# Reading a minibinder's interface with a cyanobacterial metallopeptidase domain

The target is a protein from Cyanobacteriota that contains a metallopeptidase domain, and the sequence here may cover just one domain. Its binding site takes in a strand, parts of two helices and several surrounding loops.

Target sequence: MQVDPCPPVQAQQIRTDPLRRSDLTNAPGYGSRLAISSSGFPVLPRWCVWVQPAQSVEPNRWERRWFGAVDRALDEWSAVLPIIRVDDPERAHIRVERRRPPRRRLADGWRASNGRSVLQVLEVQRQGVWRLEPQVTVMVSPELRAESQQATALHELGHAFGLWAHSLVPSDAMAPVQGASPVLKLSPRDQRTLEWMRQQPSQFGLPLSPTP

Starting minibinder, 68 residues: MSEPRYINGKLVADSGIYHPDADELLSAETLDEFEDAVKKYGAELIEEGVLDPEDIAEAKREVRERNR

Predicted structure:
Amino acid sequence: MQVDPCPPVQAQQIRTDPLRRSDLTNAPGYGSRLAISSSGFPVLPRWCVWVQPAQSVEPNRWERRWFGAVDRALDEWSAVLPIIRVDDPERAHIRVERRRPPRRRLADGWRASNGRSVLQVLEVQRQGVWRLEPQVTVMVSPELRAESQQATALHELGHAFGLWAHSLVPSDAMAPVQGASPVLKLSPRDQRTLEWMRQQPSQFGLPLSPTP
Amino acid sequence: MSEPRYINGKLVADSGIYHPDADELLSAETLDEFEDAVKKYGAELIEEGVLDPEDIAEAKREVRERNR
Repeated sequence: MQVDPCPPVQAQQIRTDPLRRSDLTNAPGYGSRLAISSSGFPVLPRWCVWVQPAQSVEPNRWERRWFGAVDRALDEWSAVLPIIRVDDPERAHIRVERRRPPRRRLADGWRASNGRSVLQVLEVQRQGVWRLEPQVTVMVSPELRAESQQATALHELGHAFGLWAHSLVPSDAMAPVQGASPVLKLSPRDQRTLEWMRQQPSQFGLPLSPTP
Repeated sequence: MSEPRYINGKLVADSGIYHPDADELLSAETLDEFEDAVKKYGAELIEEGVLDPEDIAEAKREVRERNR
């Protein structure tokens, strides 16, 4: 019998488990800034990722540009994380959408972000087993140049993979401010922070207790 | 930009500032579409500091290159 690495959702419900800044001592990089839940960091040992497909069988050049940018960002993360691409959003922990984020109020008016990541903590049933899982939607704007789309996708996927904080170093993928040159690669600090976070105890991805 | 924060019970983080008029200009596929967007929004985008004239010139070159 073949084990399905990305089985579809059978049922789910919201788990109220808010994330708060960890402030852990001895964390490398920006690990002390990472948000954590009472159940641990919202990470999985393996990630099933869905990327929104083209509207038609043949993508137009703007869609191809966007897909290329997202693919290159995922390739960079796949060097340090087990990632499986899935063609069904019901099989995914992360859903990457080609769309502009909702507008937000700033001091000088309403503006939309280049990208946005949205996390919900869920109890999810797959193949008859309930597990604690992060569910993340990643939005990457279609109206950016290819390198800006790639940098945005790289950054937002970092949130999706569990890095819910920003680095103070402008050359890191998780820096809050896009500099004059887009960041297209994970820095050594991004990698050290990620590796440390994934080694911390976490209940995410584990079966829930069968009762009460 | 912004630190992760809760909106309607979900944790949200953003990157970059999206401006819908700038996105229309930067995503134009033809020179006609580009010139229309510049006519509609260009002066305001420059005055508000969303784009500078060099950004617009770069965008025009990109549209021209794509339409060779």

All structures and changes in binding below come from computation, not from measurement. Each mutant is made from the best design so far, called the reference, and compared with it. Swaps are always in the binder.

## 1. Position 18

Is p.Tyr18Glu expected to be affinity-enhancing or affinity-reducing?

Prediction: Strongly enhancing. The starting design has no reliable placement on the target. The mutant does, with loop residue Glu18 forming a salt bridge to target Arg104 and resting against target Arg111. A negative charge plausibly suits these two arginines better than a neutral ring. This mutant becomes the reference.

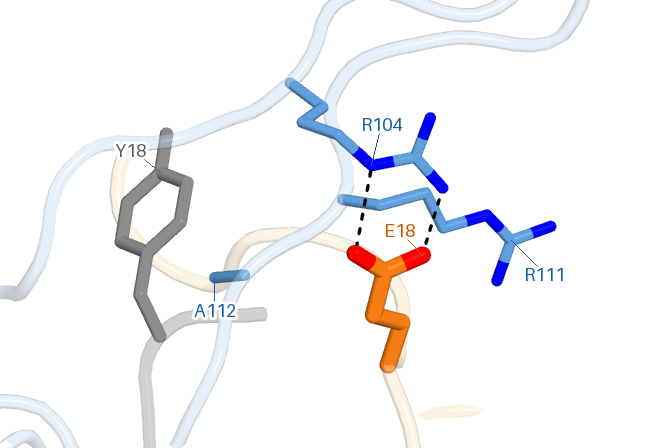
The p.Tyr18Glu swap near target Arg104, Arg111 and Ala112, with the old binder overlaid on the new pose, the old side chain gray, the new one orange and target residues blue. Only one of the repeated predictions is pictured each time, with dashes for its possible hydrogen bonds; the text counts only contacts that most of the models share.

## 2. Position 11

Would the p.Leu11Ile mutant be predicted to bind more weakly than the reference, or more strongly?

Prediction: More weakly, most likely. On the binder's second strand, both side chains nestle against target Leu19, Leu119 and Trp164, and the backbone hydrogen bond to Leu119 persists. Elsewhere, binder Glu3 loses a hydrogen bond to target His166, while binder Asp52 gains a salt bridge to target Arg145. These contacts do not clearly explain the decline. Leu11 stays.

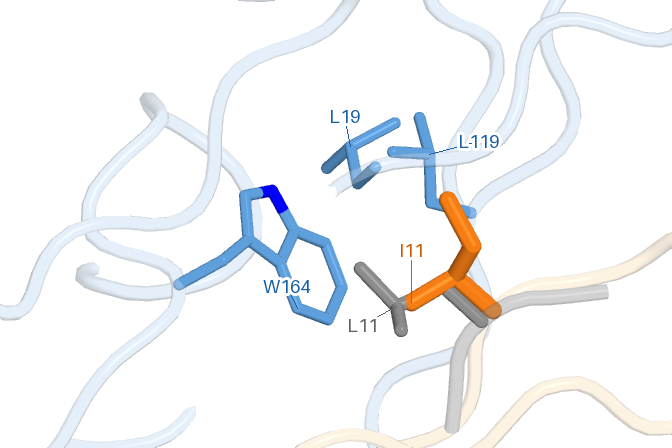
The p.Leu11Ile swap beside target Leu19, Leu119 and Trp164.

## 3. Positions 6, 18, 19 and 62

Is tighter or looser binding expected after p.Tyr6Asn/p.Glu18Tyr/p.His19Phe/p.Glu62Lys?

Prediction: Much looser, with no dependable pose. In the reference, binder Tyr6 on the first strand contacts target Pro18 and Leu19, and Glu18 pairs with target Arg104. Binder His19, in the loop, hydrogen-bonds to target Ala112 and Asn114, and Glu62, in the third helix, to target Trp62. Restoring tyrosine at 18 is a likely contributor, but the loss cannot be apportioned. None of these swaps is kept.

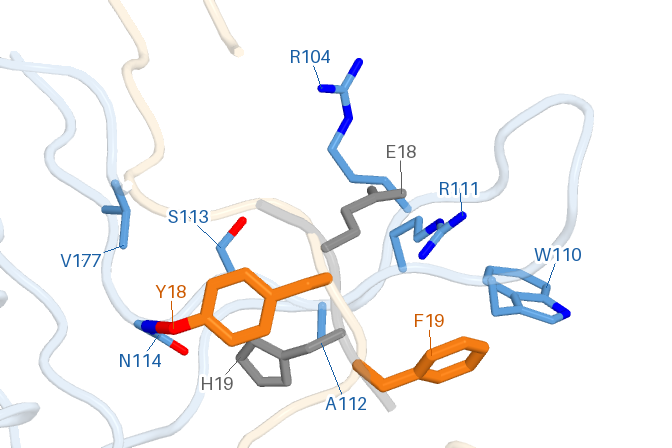
The p.Glu18Tyr/p.His19Phe swaps near target Arg104, Arg111, Ala112 and Asn114.

## 4. Position 21

With p.Asp21Glu, would the modelled binder hold the target more firmly?

Prediction: No, far less firmly. Loop residue Asp21 makes a salt bridge to target Arg103 and lies against target Trp110, with which it shares a backbone hydrogen bond. Glutamate keeps the charge, yet the mutant cannot be placed with confidence. Side-chain length therefore seems to matter here, and Asp21 remains.

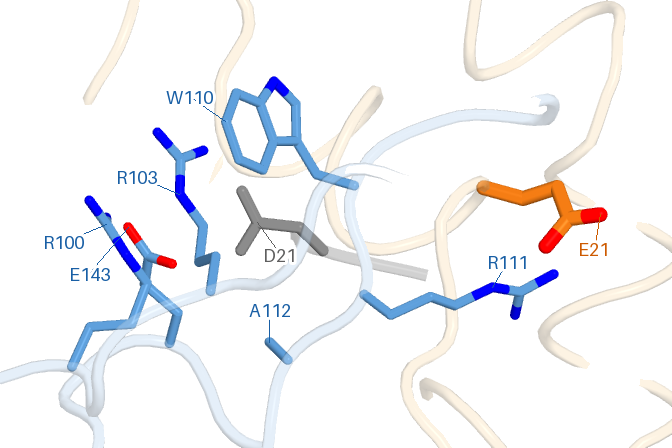
The p.Asp21Glu mutant overlaid on the reference pose, near target Arg100, Arg103, Trp110 and Glu143.

## 5. Position 18

Should p.Glu18Lys be expected to enhance affinity or reduce it?

Prediction: Reduce it sharply, leaving no trustworthy pose. Lysine brings a positive charge to the position where glutamate meets target Arg104 and Arg111, so repulsion is plausible. Since neutral tyrosine also gives no reliable pose, the acid itself appears to be what counts. Glu18 is retained.

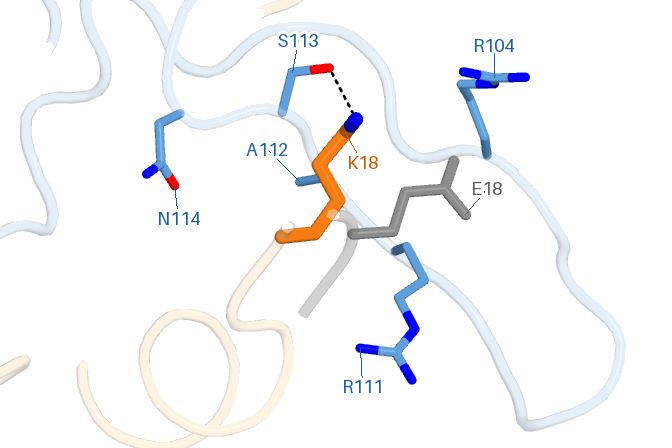
The p.Glu18Lys swap near target Arg104 and Arg111.

## 6. Positions 48, 60, 62 and 64

Is p.Glu48Arg/p.Lys60Arg/p.Glu62Asp/p.Arg64Glu predicted to bind more weakly than the reference, or more strongly?

Prediction: More strongly, most likely. In the binder's third helix, Asp62 trades glutamate's hydrogen bond and packing with target Trp62 for a salt bridge to target Arg61. Positions 60 and 64 have no lasting target contact before or after. In the second helix, Glu48 grazes target Gly179 and Ala180, whereas Arg48 has no stable partner. The new salt bridge may help, but no swap is tested alone. All four enter the reference.

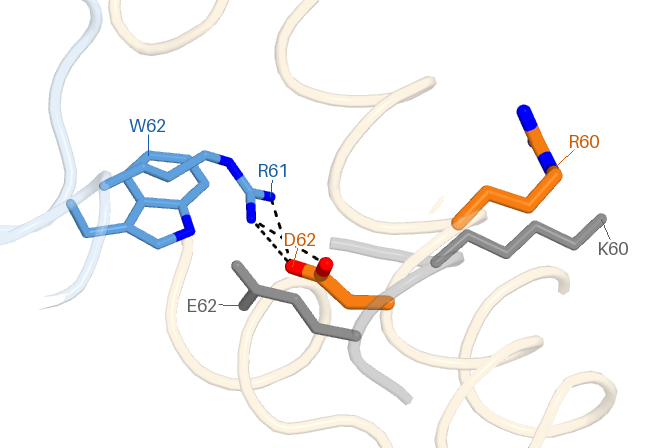
The p.Lys60Arg/p.Glu62Asp swaps, shown with target Arg61 and Trp62.

## 7. Position 23

Does the model give tighter or looser binding after p.Asp23Phe?

Prediction: Looser. Asp23, in the first helix, forms a salt bridge with target Arg100, and its backbone hydrogen-bonds to target Glu143. Phenylalanine only leans on Glu143. It removes a meeting of like charges with that glutamate, but this apparently does not repay the lost polar bonds. Asp23 stays.

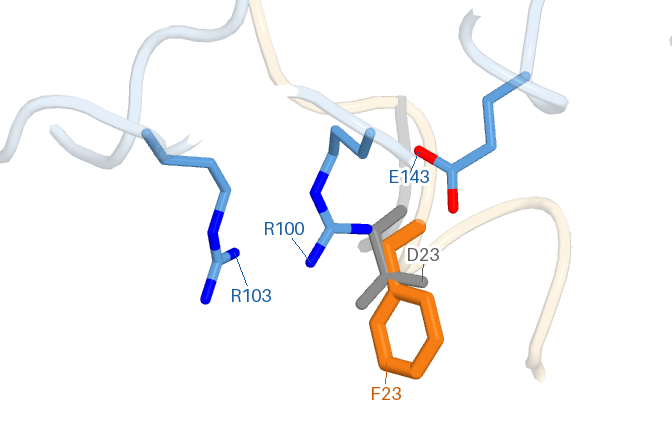
The p.Asp23Phe swap near target Arg100, Arg103 and Glu143.

## 8. Position 15

If it carried p.Ser15Leu, would the binder be expected to grip more firmly?

Prediction: No, much less firmly. Ser15, on the second strand, sits against target His155 and hydrogen-bonds through its hydroxyl to target Glu156 and the Gly115 backbone. Leucine keeps the main-chain bonds and adds packing with target Thr152 and Val177, but has no hydroxyl. The spot seems to favor a small polar group over extra bulk. The swap is dropped.

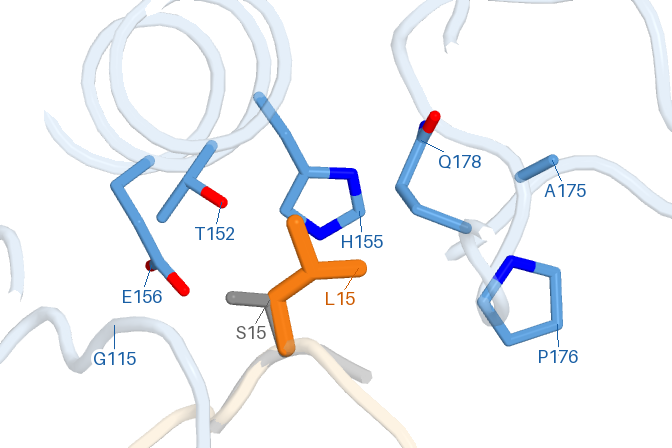
The p.Ser15Leu swap among target Gly115, Thr152, His155 and Glu156.

## 9. Position 2

Is the expected effect of p.Ser2Met affinity-enhancing or affinity-reducing?

Prediction: Neither. In the binder's N-terminal loop, Ser2 makes a backbone hydrogen bond to target His166, which Met2 only brushes. Meanwhile, binder Met1 settles against target Pro176. These small changes may offset each other, or may matter little. The reference is unchanged.

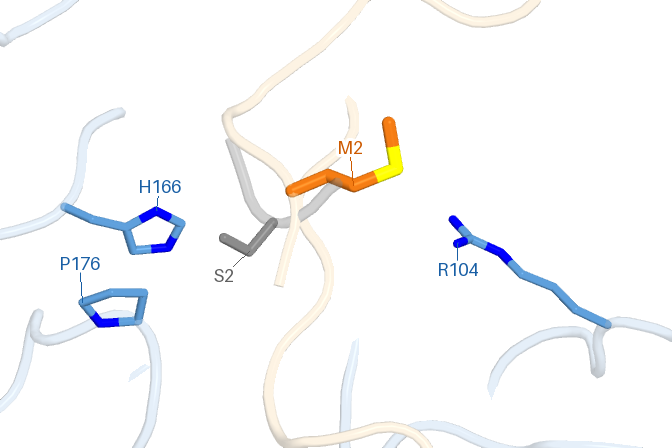
The p.Ser2Met swap near target His166 and Pro176.

## 10. Position 10

Would p.Lys10Arg make predicted binding weaker or stronger?

Prediction: Probably neither; the two are roughly equal. Lys10, on the second strand, lies across target Val118 and Gln120. Arginine, also long and positive, keeps both contacts and adds a hydrogen bond to Gln120 that brings no evident benefit. Lys10 stays.

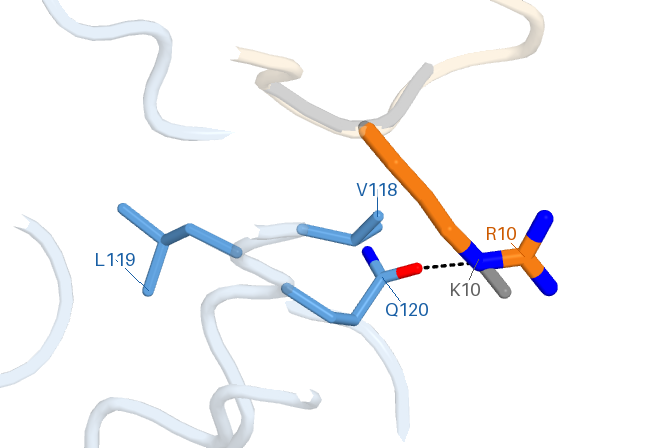
The p.Lys10Arg swap beside target Val118, Leu119 and Gln120.

## 11. Position 14

Is modelled binding tighter or looser after p.Asp14Glu?

Prediction: Neither, really. Both acids reach from the second strand to form a salt bridge with target Arg116, and glutamate also packs against it. Binder Arg5 no longer sits close to that like-charged arginine, but binder Ser15 loses its side-chain bond to the target Gly115 backbone. Unlike position 21, this one accepts either length. Asp14 is kept.

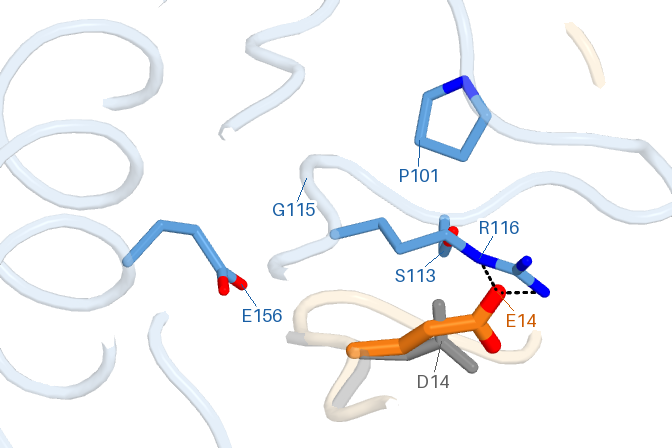
The p.Asp14Glu swap near target Gly115 and Arg116.

## 12. Position 15

Would p.Ser15Arg give the binder a firmer predicted hold?

Prediction: No, a far weaker one. Arginine preserves the main-chain bonds, reaches the backbone of target Ala151, Ala175 and Val177, and packs against target His155 and Gln178. It nevertheless forfeits serine's hydroxyl bonds to target Gly115 and Glu156. As with leucine, new contacts apparently cannot replace that compact fit. Ser15 remains.

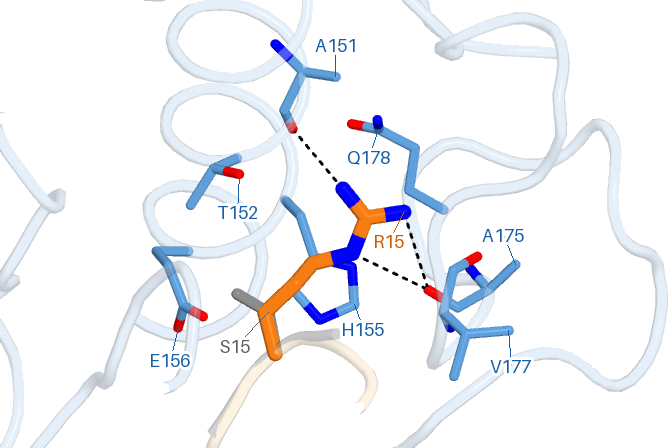
The p.Ser15Arg swap among target Ala151, His155, Glu156, Ala175, Val177 and Gln178.

## 13. Position 23

Is p.Asp23Tyr expected to raise affinity or lower it?

Prediction: Lower it. Tyrosine rests against target Arg100 and Glu143, but the salt bridge to the first and the backbone bond to the second are gone. Binder Ser15 also loses its side-chain bond to target Gly115, and binder Val50 leaves target Leu144. Both aromatic swaps suggest that charge pairing serves this position better than a ring. Asp23 is retained.

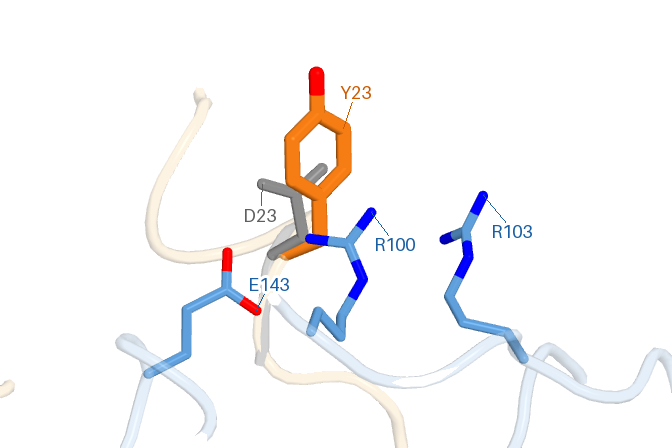
The p.Asp23Tyr swap near target Arg100, Arg103 and Glu143.

## 14. Positions 3, 12, 21 and 23

Should p.Glu3Ser/p.Val12Tyr/p.Asp21Glu/p.Asp23Tyr be expected to bind more weakly than the reference, or more strongly?

Prediction: Far more weakly, most likely, and no convincing pose emerges. In the reference, binder Glu3 hydrogen-bonds to target His166, and strand residue Val12 packs against target Arg116 and Val118. Binder Asp21 pairs with target Arg100 and Arg103, and Asp23 with Arg100. The swaps at 21 and 23 are each unfavorable alone and could account for the result, so little is learned about 3 or 12. All four are discarded.

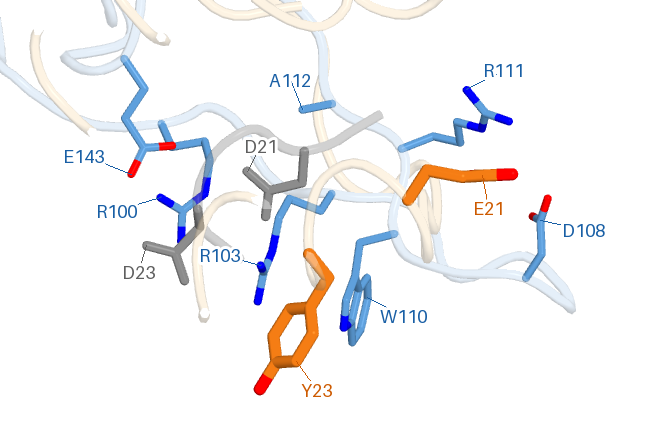
The p.Asp21Glu/p.Asp23Tyr swaps overlaid on the reference pose, near target Arg100, Arg103, Trp110 and Glu143.

## 15. Position 22

Is tighter or looser binding predicted after p.Ala22Leu?

Prediction: Much tighter. Loop residue Ala22 scarcely reaches target Glu143, whereas leucine packs against it. Packing also appears between binder Met1 and target Pro176, binder Ser15 and target Glu156, and binder Leu51 and target Trp62. Binder Asp21 no longer sits near the like charge of Glu143, though it loses its salt bridge to target Arg100, and Asp23 loses packing there. Leucine may fill a gap and reseat the binder. This mutant becomes the reference.

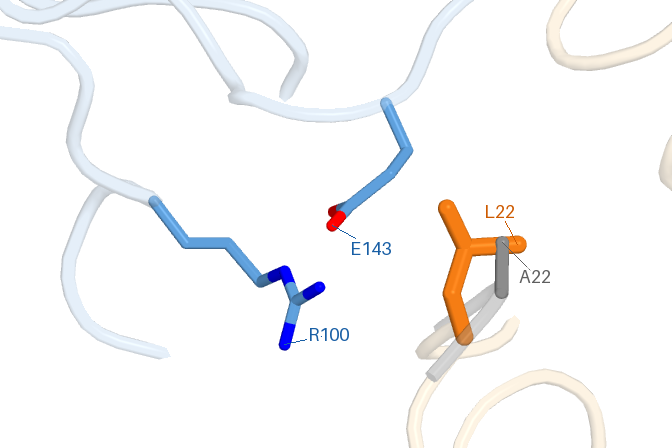
The p.Ala22Leu swap beside target Arg100 and Glu143.

## 16. Position 19

With p.His19Phe, is the binder expected to hold on more firmly?

Prediction: No, far less firmly. Phenylalanine keeps the loop's backbone bond to target Ala112, but stops packing there and merely touches target Asn114, to which histidine hydrogen-bonds. Binder Ser15 loses its backbone bond to Asn114 and its packing on target His155, though it gains packing on Gly115. Binder Asp23 loses a salt bridge to target Arg103. Histidine's polar ring may keep this whole stretch aligned, and it stays.

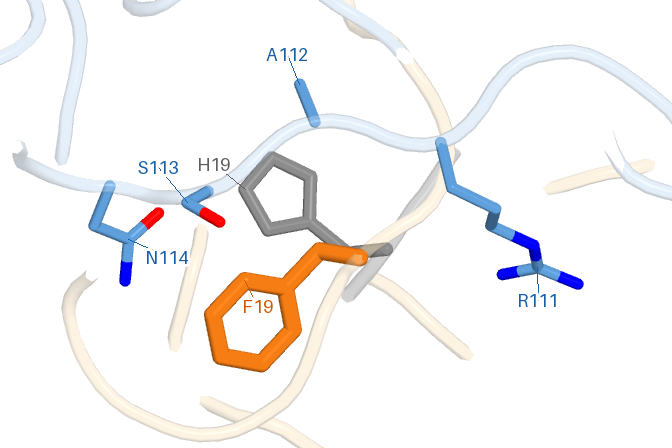
The p.His19Phe swap near target Arg111, Ala112, Ser113 and Asn114.

## 17. Position 21

Is p.Asp21Tyr predicted to be affinity-enhancing or affinity-reducing?

Prediction: Reducing. Tyrosine spreads across target Arg100, Arg103, Trp110 and Ala112, but loses aspartate's salt bridge to Arg103 and backbone bond to Trp110. Binder Asp23 also loses its bridge to Arg103. The decline is milder than with glutamate, so charge alone is not the explanation. Aspartate's short shape and charge together seem to fit best, and Asp21 is kept.

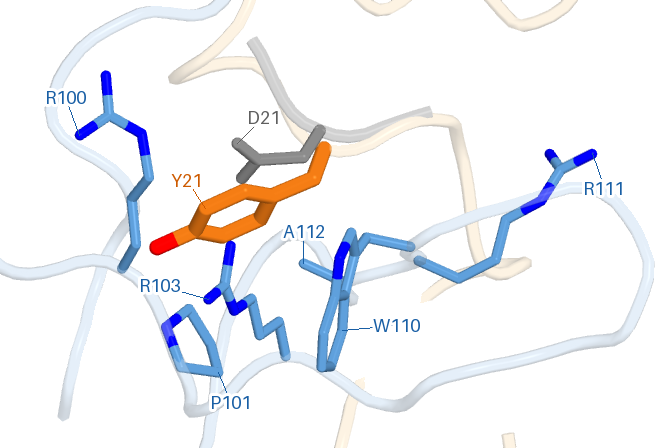
The p.Asp21Tyr swap among target Arg100, Arg103, Trp110 and Ala112.

## 18. Position 10

Would the p.Lys10Gln mutant be expected to bind more weakly or more strongly?

Prediction: Probably neither; it is roughly level with the reference. Glutamine still packs against target Val118 and exchanges packing on target Gln120 for a hydrogen bond. Binder Asp21 regains its salt bridge to target Arg100. Since lysine, arginine and glutamine fare alike, positive charge seems unnecessary here. The swap is not adopted.

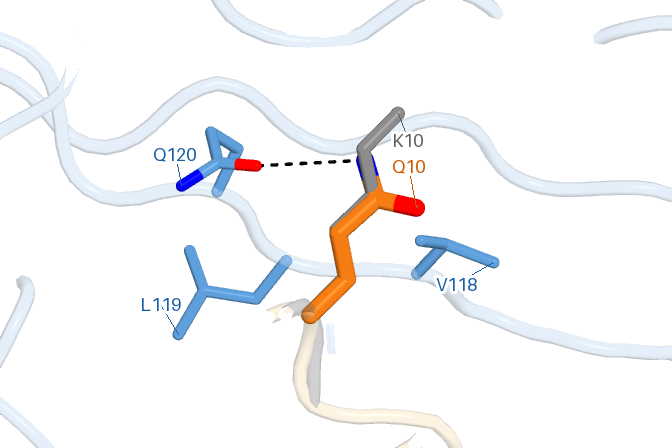
The p.Lys10Gln swap beside target Val118, Leu119 and Gln120.

## What this target wants from a binder

The best design overall is mutant 15, which carries p.Tyr18Glu/p.Ala22Leu/p.Glu48Arg/p.Lys60Arg/p.Glu62Asp/p.Arg64Glu. It is predicted to bind far better than the starting design, with a confidently modelled interface.

Final sequence: MSEPRYINGKLVADSGIEHPDLDELLSAETLDEFEDAVKKYGAELIERGVLDPEDIAEARRDVEERNR

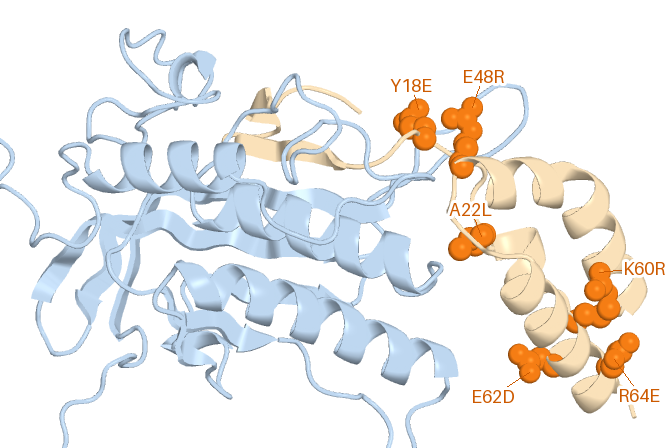
The whole final complex, with the target pale blue, the binder pale orange and side chains that differ from the start as orange spheres.

The predictions favor a binder strand that pairs with the target backbone between Asn114 and Leu119. Along that strand, binder position 11 prefers leucine to isoleucine against target Leu19, Leu119 and Trp164. Position 15 favors a small serine that hydrogen-bonds to target Glu156. Position 14 accepts either acid opposite target Arg116, and position 10 tolerates several long polar side chains.

Beyond the strand, they favor acids facing the target's arginines: binder Glu18 at Arg104, Asp21 at Arg103, and Asp23 at Arg100 and Arg103. Among these, binder His19 supplies a polar ring for target Asn114, and Leu22 a hydrophobic side chain against target Glu143. Binder Asp55, Glu58 and Asp62 add salt bridges to target Arg65 and Arg61, though their individual worth is untested.

The predictions argue against bulk at binder position 15, tyrosine or lysine at 18, phenylalanine at 19, a longer acid at 21, and aromatic rings at 21 or 23. At these positions, extra contact does not appear to compensate for losing a well-placed polar bond.